Student: The target is ATP synthase subunit delta from Staphylococcus saprophyticus subsp. saprophyticus: MANIAKKYAKALFDTAKDADILDDMYDEFSTINEAVQSENKKLQALDADPQKDVEQRRRFVSIVFGQTNQYLQNMLTILASNRHLGHIHEIYIAFETLYNEEHNQDYAVIESVYQLSEEELSSIEEIIKARTKLSKIMITNKINPELIGGIRVKVGTKVMDASIKNDLAQLERQFIRVK

The starting nanobody, numbered sequentially, is: EVQLVESGGGLVQPGGSLRLSCAASGRTFGIHPMAWYRQAPGKGRELVAGIGLFLDTEYADSVKGRFTISRDNAKNTLYLQMNSLRPEDTAVYYCAARAPGRRTTSFENPGDMDYWGQGTLVTVSS

Computed backbone of the complex, before any changes:
Amino acid sequence: MANIAKKYAKALFDTAKDADILDDMYDEFSTINEAVQSENKKLQALDADPQKDVEQRRRFVSIVFGQTNQYLQNMLTILASNRHLGHIHEIYIAFETLYNEEHNQDYAVIESVYQLSEEELSSIEEIIKARTKLSKIMITNKINPELIGGIRVKVGTKVMDASIKNDLAQLERQFIRVK
Amino acid sequence: EVQLVESGGGLVQPGGSLRLSCAASGRTFGIHPMAWYRQAPGKGRELVAGIGLFLDTEYADSVKGRFTISRDNAKNTLYLQMNSLRPEDTAVYYCAARAPGRRTTSFENPGDMDYWGQGTLVTVSS
Repeated sequence: MANIAKKYAKALFDTAKDADILDDMYDEFSTINEAVQSENKKLQALDADPQKDVEQRRRFVSIVFGQTNQYLQNMLTILASNRHLGHIHEIYIAFETLYNEEHNQDYAVIESVYQLSEEELSSIEEIIKARTKLSKIMITNKINPELIGGIRVKVGTKVMDASIKNDLAQLERQFIRVK
Repeated sequence: EVQLVESGGGLVQPGGSLRLSCAASGRTFGIHPMAWYRQAPGKGRELVAGIGLFLDTEYADSVKGRFTISRDNAKNTLYLQMNSLRPEDTAVYYCAARAPGRRTTSFENPGDMDYWGQGTLVTVSS
């Protein structure tokens, strides 16, 4: 399951990179992922339905995703044939990991008790970049009223657990001094 | 972002037919759930018909058997075929689309729709 998703994602990534459409592929695939993520139970039901043959599943892909680039269409058609449409989200996550590694970037979720200002978020972004050596951080500020105080930072698949007060204070002092 | 433009409205006699079209612009790859709503004078917007990602349809009871929703994803166009029109069908008809990733699958609540056209007037009068 996860192994299959990594194989599809690697194949799609390498193909998009070779065709010099990696950014366009990422944009298209992210849009498809948004659509399928909320519909995953229906995709799994379509995969599992014994009344739907291979051609009916392929036709669904052609109708719904027929305006996507040919490499995405090819992959989705293979998934339909193999009853793997329910894995599109997992494949996207694996593809996004490869994409982020290629661009030396990652996501950061910053949890706080109150909404942080743009200035505060920008300061935290610079500290994260300095510590992680990432060139770009895509930041989301998420309000968590259950935090006992301070800020909790998670960066991509590498979790920076700063939910306890001492760890957060150390992190902030370390990043500010480096400035 | 999706932009929607309705057309095909007009004046028609009771028992007549009209076909409404909604041209979508932007990245509409068949992944946006879409629907037609209508608003009669002095009333709120109500569902007429919706069509989801899996091409499943939902109709208001008042139009079942008379109206047919369809979409042509290659042309980015949503259609509403309206047959056996009645004076009660007089309203401004709106095309609407929902952003991908919304959790709801029902079209009954117009507040769940993210993009709207400006509307096309249908008048059914003798």

No binder here has been made or tested, so all structures and binding effects are predictions.

The first step replaces binder F with L at position 29 and L with D at 53. F29 grazes target Q67, while L53 rests against target E39 and V64. What happens to binding strength?

Tutor: Predicted strength falls sharply, with no reliable pose. Aspartate may be repelled by target E39, though either replacement could be responsible. The start remains our reference, the best design so far.

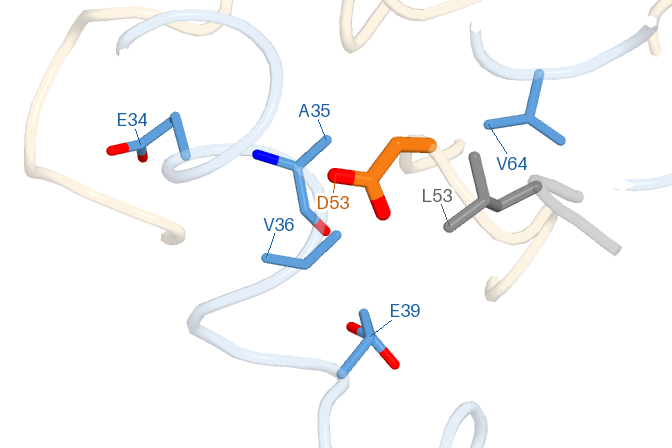
L to D at position 53, with the old side chain gray, the new one orange, and target residues, including E39 and V64, blue. Here and below, any dashes link polar atoms that lie close in one sampled model; a bond that most other predictions lack is treated as absent in the text.

Student: Binder I31 contacts target T31, A35 and F65. With I to L at position 31 and L to V at 53, would it hold more firmly?

Tutor: Yes, the predicted hold is firmer, and this becomes the reference. L31 adds target I32, while V53 only grazes target V64. Binder G30 gains a backbone hydrogen bond to target Q67, and binder F54 reaches V64. Leucine may fit this largely nonpolar patch better, but the credit is shared.

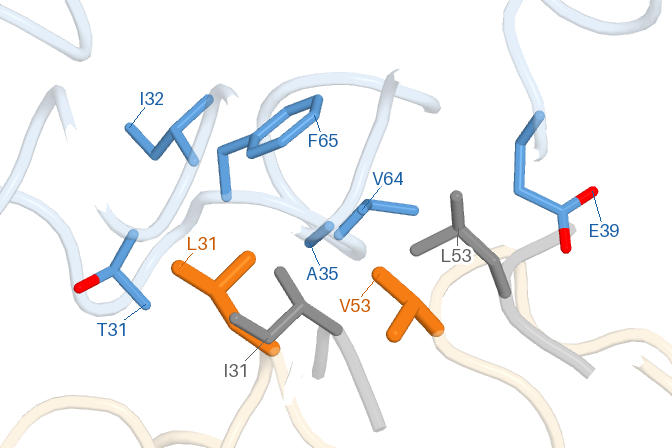
I to L at position 31 and L to V at 53, with target T31, I32, A35, E39, V64 and F65.

Student: Next come L back to I at position 31, on that patch, and G to R at 101, whose backbone hydrogen-bonds to that of target E34. Would skipping this mean missing a better binder?

Tutor: No, predicted binding declines steeply, leaving no trustworthy pose. Since the start accommodates isoleucine, arginine is the likelier cause, though it is not isolated.

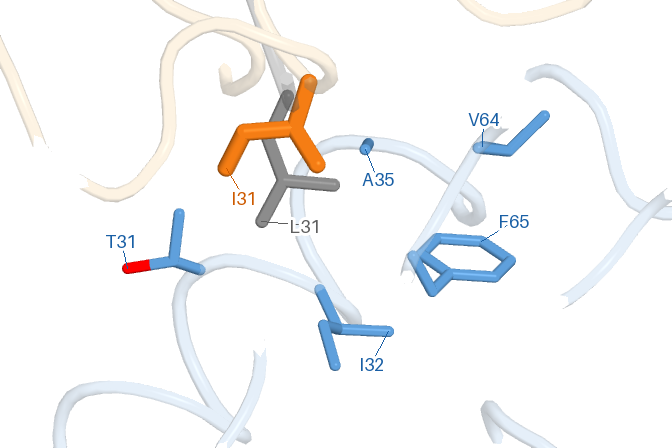
L to I at position 31, near target T31, I32, A35 and F65.

Student: Binder R102 only brushes target S38. Would R to Q at position 102 mature affinity?

Tutor: No, computed affinity stays about flat, so the reference stands. Glutamine also just brushes S38, suggesting a peripheral position.

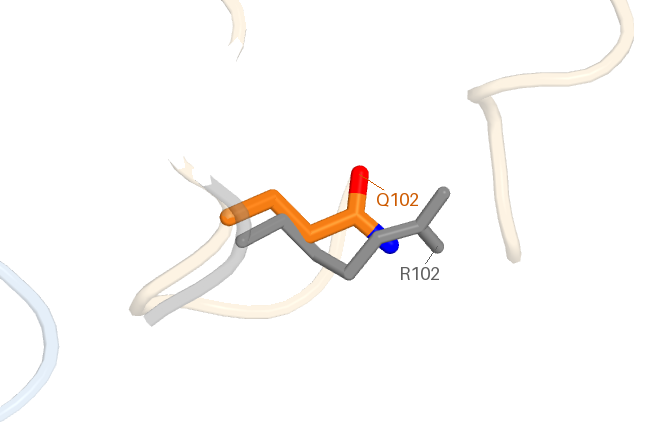
R to Q at position 102, with no target residue close enough to show.

Student: How would you classify F to R at position 29 with D to G at 56? F29 skims target Q67, and D56 forms a salt bridge with target K42.

Tutor: Strongly detrimental in the prediction, with no dependable pose. Glycine cannot form that bridge and may loosen CDR2, while losing phenylalanine could unsettle CDR1.

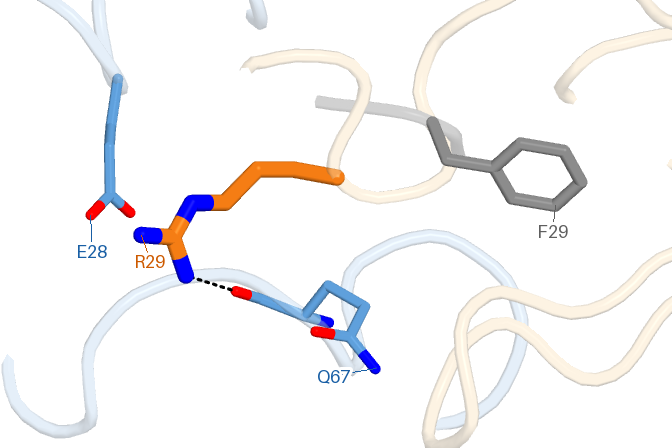
F to R at position 29, near target E28 and Q67.

Student: Does R to T at position 27 with G to R at 30 make the binder stick better? R27 lightly touches target E28 and Q67, and G30 has its backbone bond to Q67.

Tutor: No, modelled binding is much worse, and no convincing pose emerges. Position 30 may lack room for a long side chain, although threonine 27 could contribute.

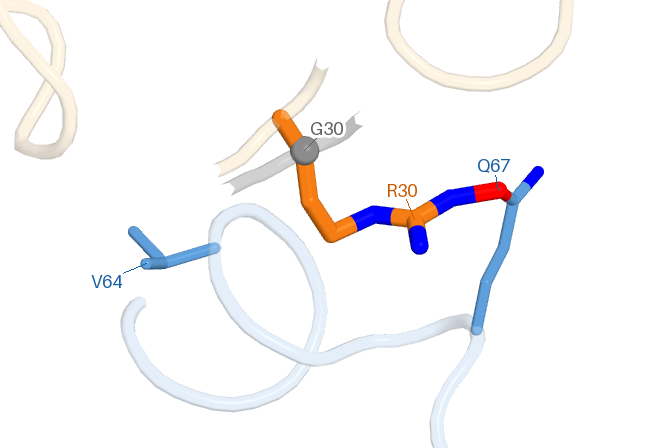
G to R at position 30, near target V64 and Q67.

Student: Binder F54 lies against target V36, E39, K42, L43, F60 and V64. What is the impact of F to L at position 54?

Tutor: Predicted binding strength increases, making this the reference. Leucine keeps target E39, K42, L43 and F60, while binder L55 picks up target V64 and binder D56 sits near the like-charged E39. The smaller hydrophobic side chain probably settles more comfortably despite touching less.

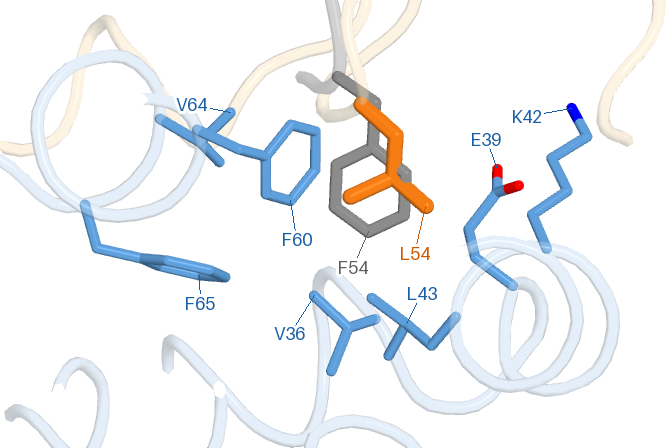
F to L at position 54, among target E39, K42, L43 and F60.

Student: Given those contacts and D56's bridge to target K42, would L to N at position 54 with D to W at 56 tighten the grip?

Tutor: No, the expected grip is far weaker, with no credible pose. Polar asparagine probably suits target L43 and F60 poorly, and tryptophan may crowd K42.

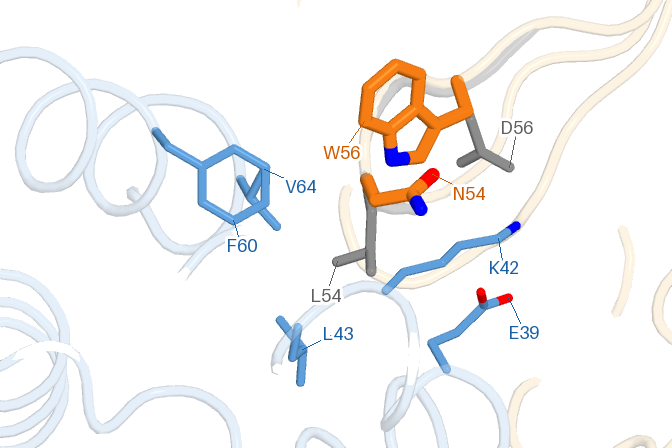
L to N at position 54 and D to W at 56, overlaid on the reference pose near target K42, L43 and F60.

Student: Would I miss a better binder by dropping G to W at position 30 with P to N at 100? G30 bonds to target Q67, and P100 rests on target E34 and A35.

Tutor: No, predicted binding declines. W30 meets target I32, F65, Q67 and T68, and N100 adds hydrogen bonds to the target backbone at T31 and A35. However, binder T28 loses target T31, binder L31 loses F65, and binder N73 loses its bond to Q67. The new contacts may displace better ones.

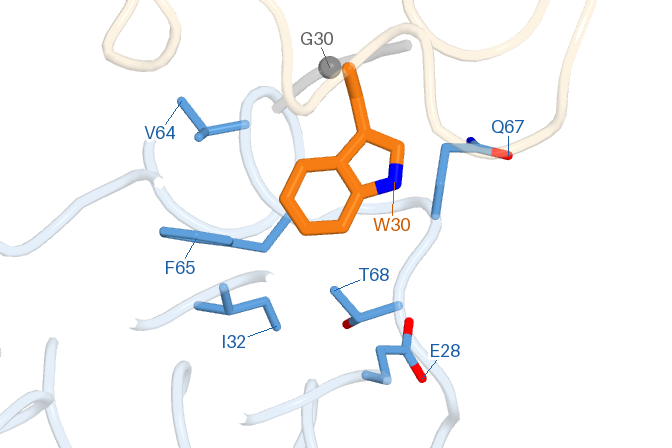
G to W at position 30, near target I32, F65, Q67 and T68.

Student: Is L to M at position 31 with G to W at 101 affinity-maturing? L31 touches target T31, I32, A35 and F65; G101 bonds to target E34.

Tutor: No, predicted affinity is about level, and the reference stays. M31 adds target V64, W101 trades the backbone bond for packing against E34, and binder G30 loses its bond to target Q67. Gains and losses may cancel.

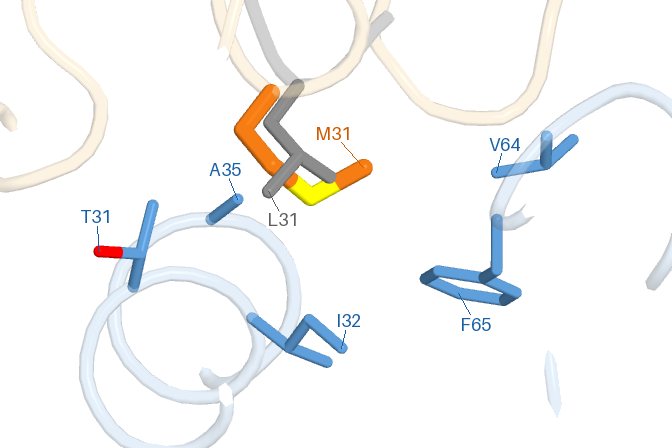
L to M at position 31, near target I32, A35, V64 and F65.

Student: Is D to P at position 56, beside target K42 and E39, enhancing, neutral or detrimental?

Tutor: Severely detrimental to computed affinity, with no reliable pose. The salt bridge cannot survive, but proline's rigid backbone may matter more by distorting CDR2.

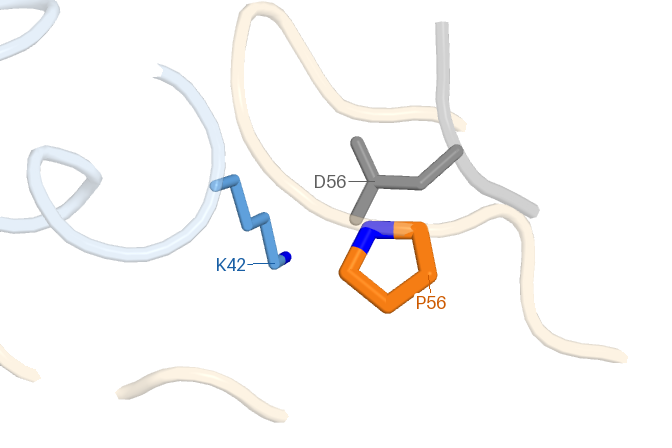
D to P at position 56, overlaid on the reference pose beside target K42.

Student: Back on the target's T31, I32, A35 and F65 patch, does L to W at position 31 improve binding?

Tutor: No, predicted binding worsens. Tryptophan keeps those contacts and adds target T68, but binder G30 and N73 lose their bonds to target Q67, and N73 also loses the backbone of target I63. The bulky ring may push its neighbours away.

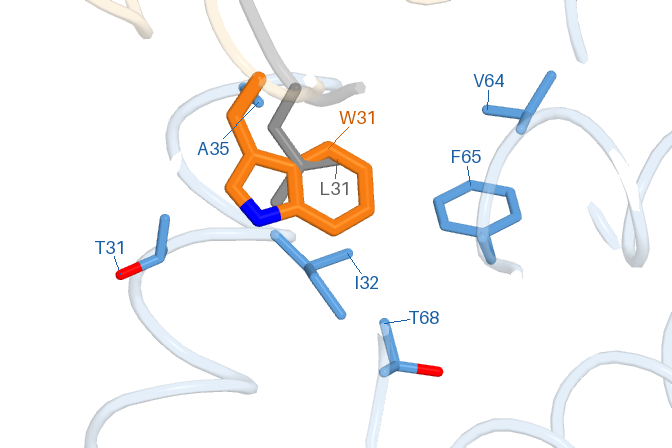
L to W at position 31, near target T31, I32, F65 and T68.

Student: What does G to Y at position 101, the backbone partner of target E34, do to binding strength?

Tutor: Predicted strength is essentially unaffected, so glycine stays. Tyrosine leans on E34, perhaps offsetting the lost backbone bond, while binder T28 leaves target T31.

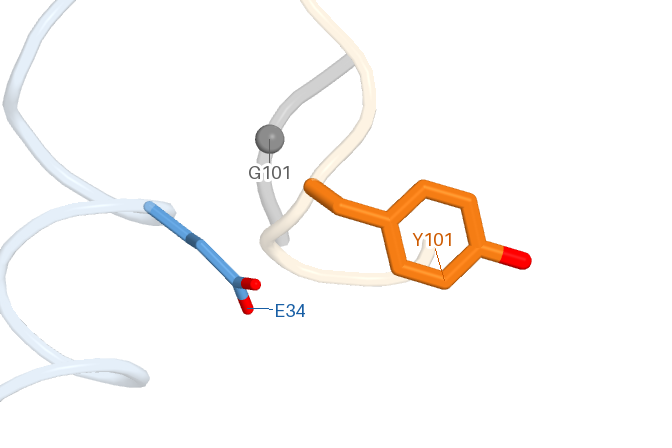
G to Y at position 101, beside target E34.

Student: Would G to K at position 30 with P to N at 100 hold more firmly? G30 bonds to target Q67, and P100 covers target E34 and A35.

Tutor: No, far less firmly in the prediction. K30 touches target T31 and forms a salt bridge with E34, N100 keeps proline's contacts, and binder N73 bonds to target V64's backbone. Yet binder T28 and L31 both lose T31. Again, a large side chain at 30 may shift CDR1, although asparagine could share the blame.

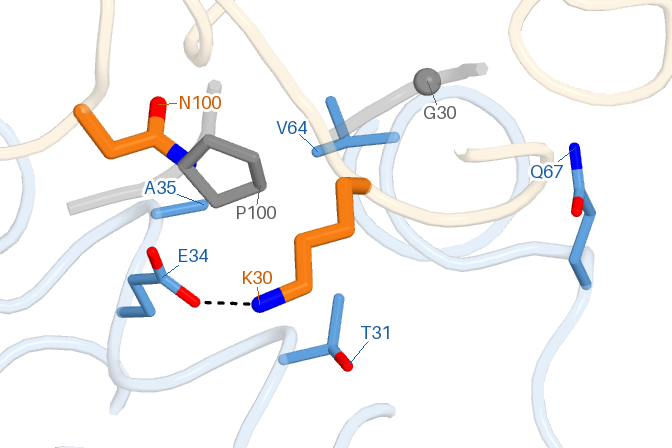
G to K at position 30 and P to N at 100, near target T31, E34, A35 and Q67.

Student: Would omitting D to S at position 56 with P to I at 100 cost me a better binder? D56 pairs with target K42 near E39, and P100 touches target E34 and A35.

Tutor: Yes, it is predicted to bind better and becomes the reference. I100 adds target T31, while S56 only brushes K42. Binder T28 loses T31, and binder G30 and N76 lose bonds to target Q67. Broader packing and less repulsion from E39 may outweigh those losses and the salt bridge, but neither replacement is isolated.

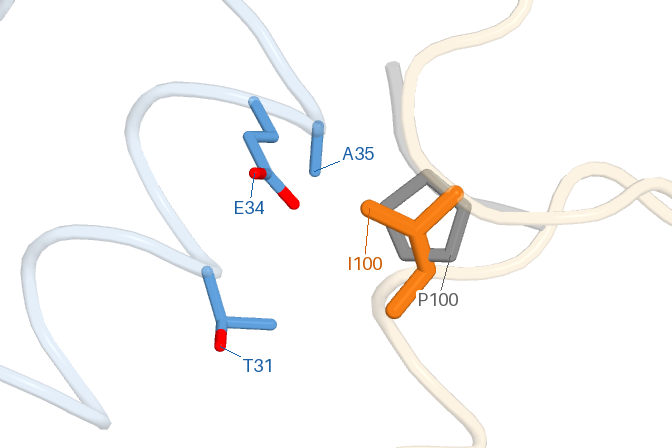
P to I at position 100, near target T31, E34 and A35.

Student: Binder L54 contacts target E39, K42, L43 and F60. Does L to M at position 54 make it stick better?

Tutor: No, modelled binding is worse. Methionine touches the same residues, and binder G30 and N76 regain their bonds to target Q67, so the contacts do not explain the decline.

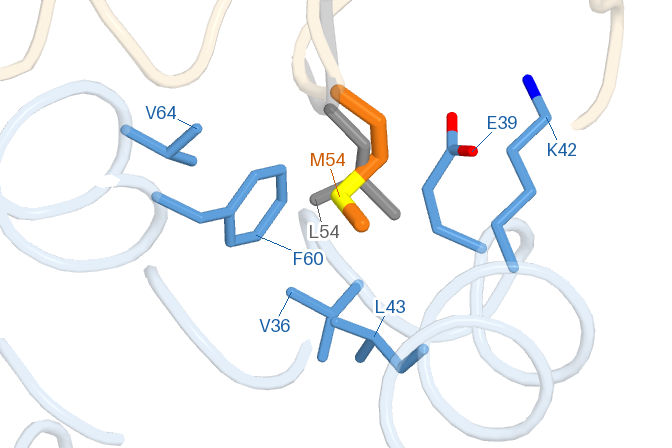
L to M at position 54, among target E39, K42, L43 and F60.

Student: Which design is best overall?

Tutor: The one carrying L31, V53, L54, S56 and I100, with a confidently modelled interface and far better predicted binding than the start: EVQLVESGGGLVQPGGSLRLSCAASGRTFGLHPMAWYRQAPGKGRELVAGIGVLLSTEYADSVKGRFTISRDNAKNTLYLQMNSLRPEDTAVYYCAARAIGRRTTSFENPGDMDYWGQGTLVTVSS

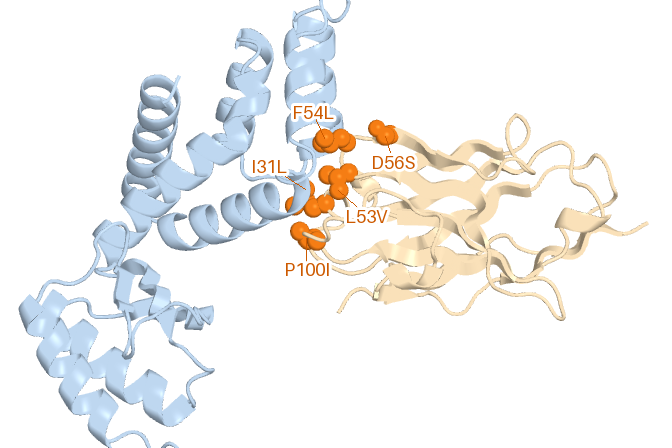
The final complex, with the target pale blue, the binder pale orange, and side chains differing from the start as orange spheres.

Student: What does this target want from a binder?

Tutor: The predictions favor medium-sized, branched hydrophobic side chains against its helices. Binder L31 covers target T31, I32 and A35; binder I100 covers target T31, E34 and A35; and binder L54 meets target E39, K42, L43 and F60. Binder L55 rests on target V64, and framework N73 hydrogen-bonds to target I63's backbone.

On the binder, serine can serve at 56 without a salt bridge, at least alongside I100, while 101 tolerates aromatic rings and 102 accepts glutamine. The predictions disfavor tryptophan at 31, phenylalanine or methionine at 54, and proline at 56. Less certainly, because the evidence comes from paired replacements, they favor keeping F29 and G30 and avoiding aspartate at 53, asparagine at 54 or 100, and arginine at 101.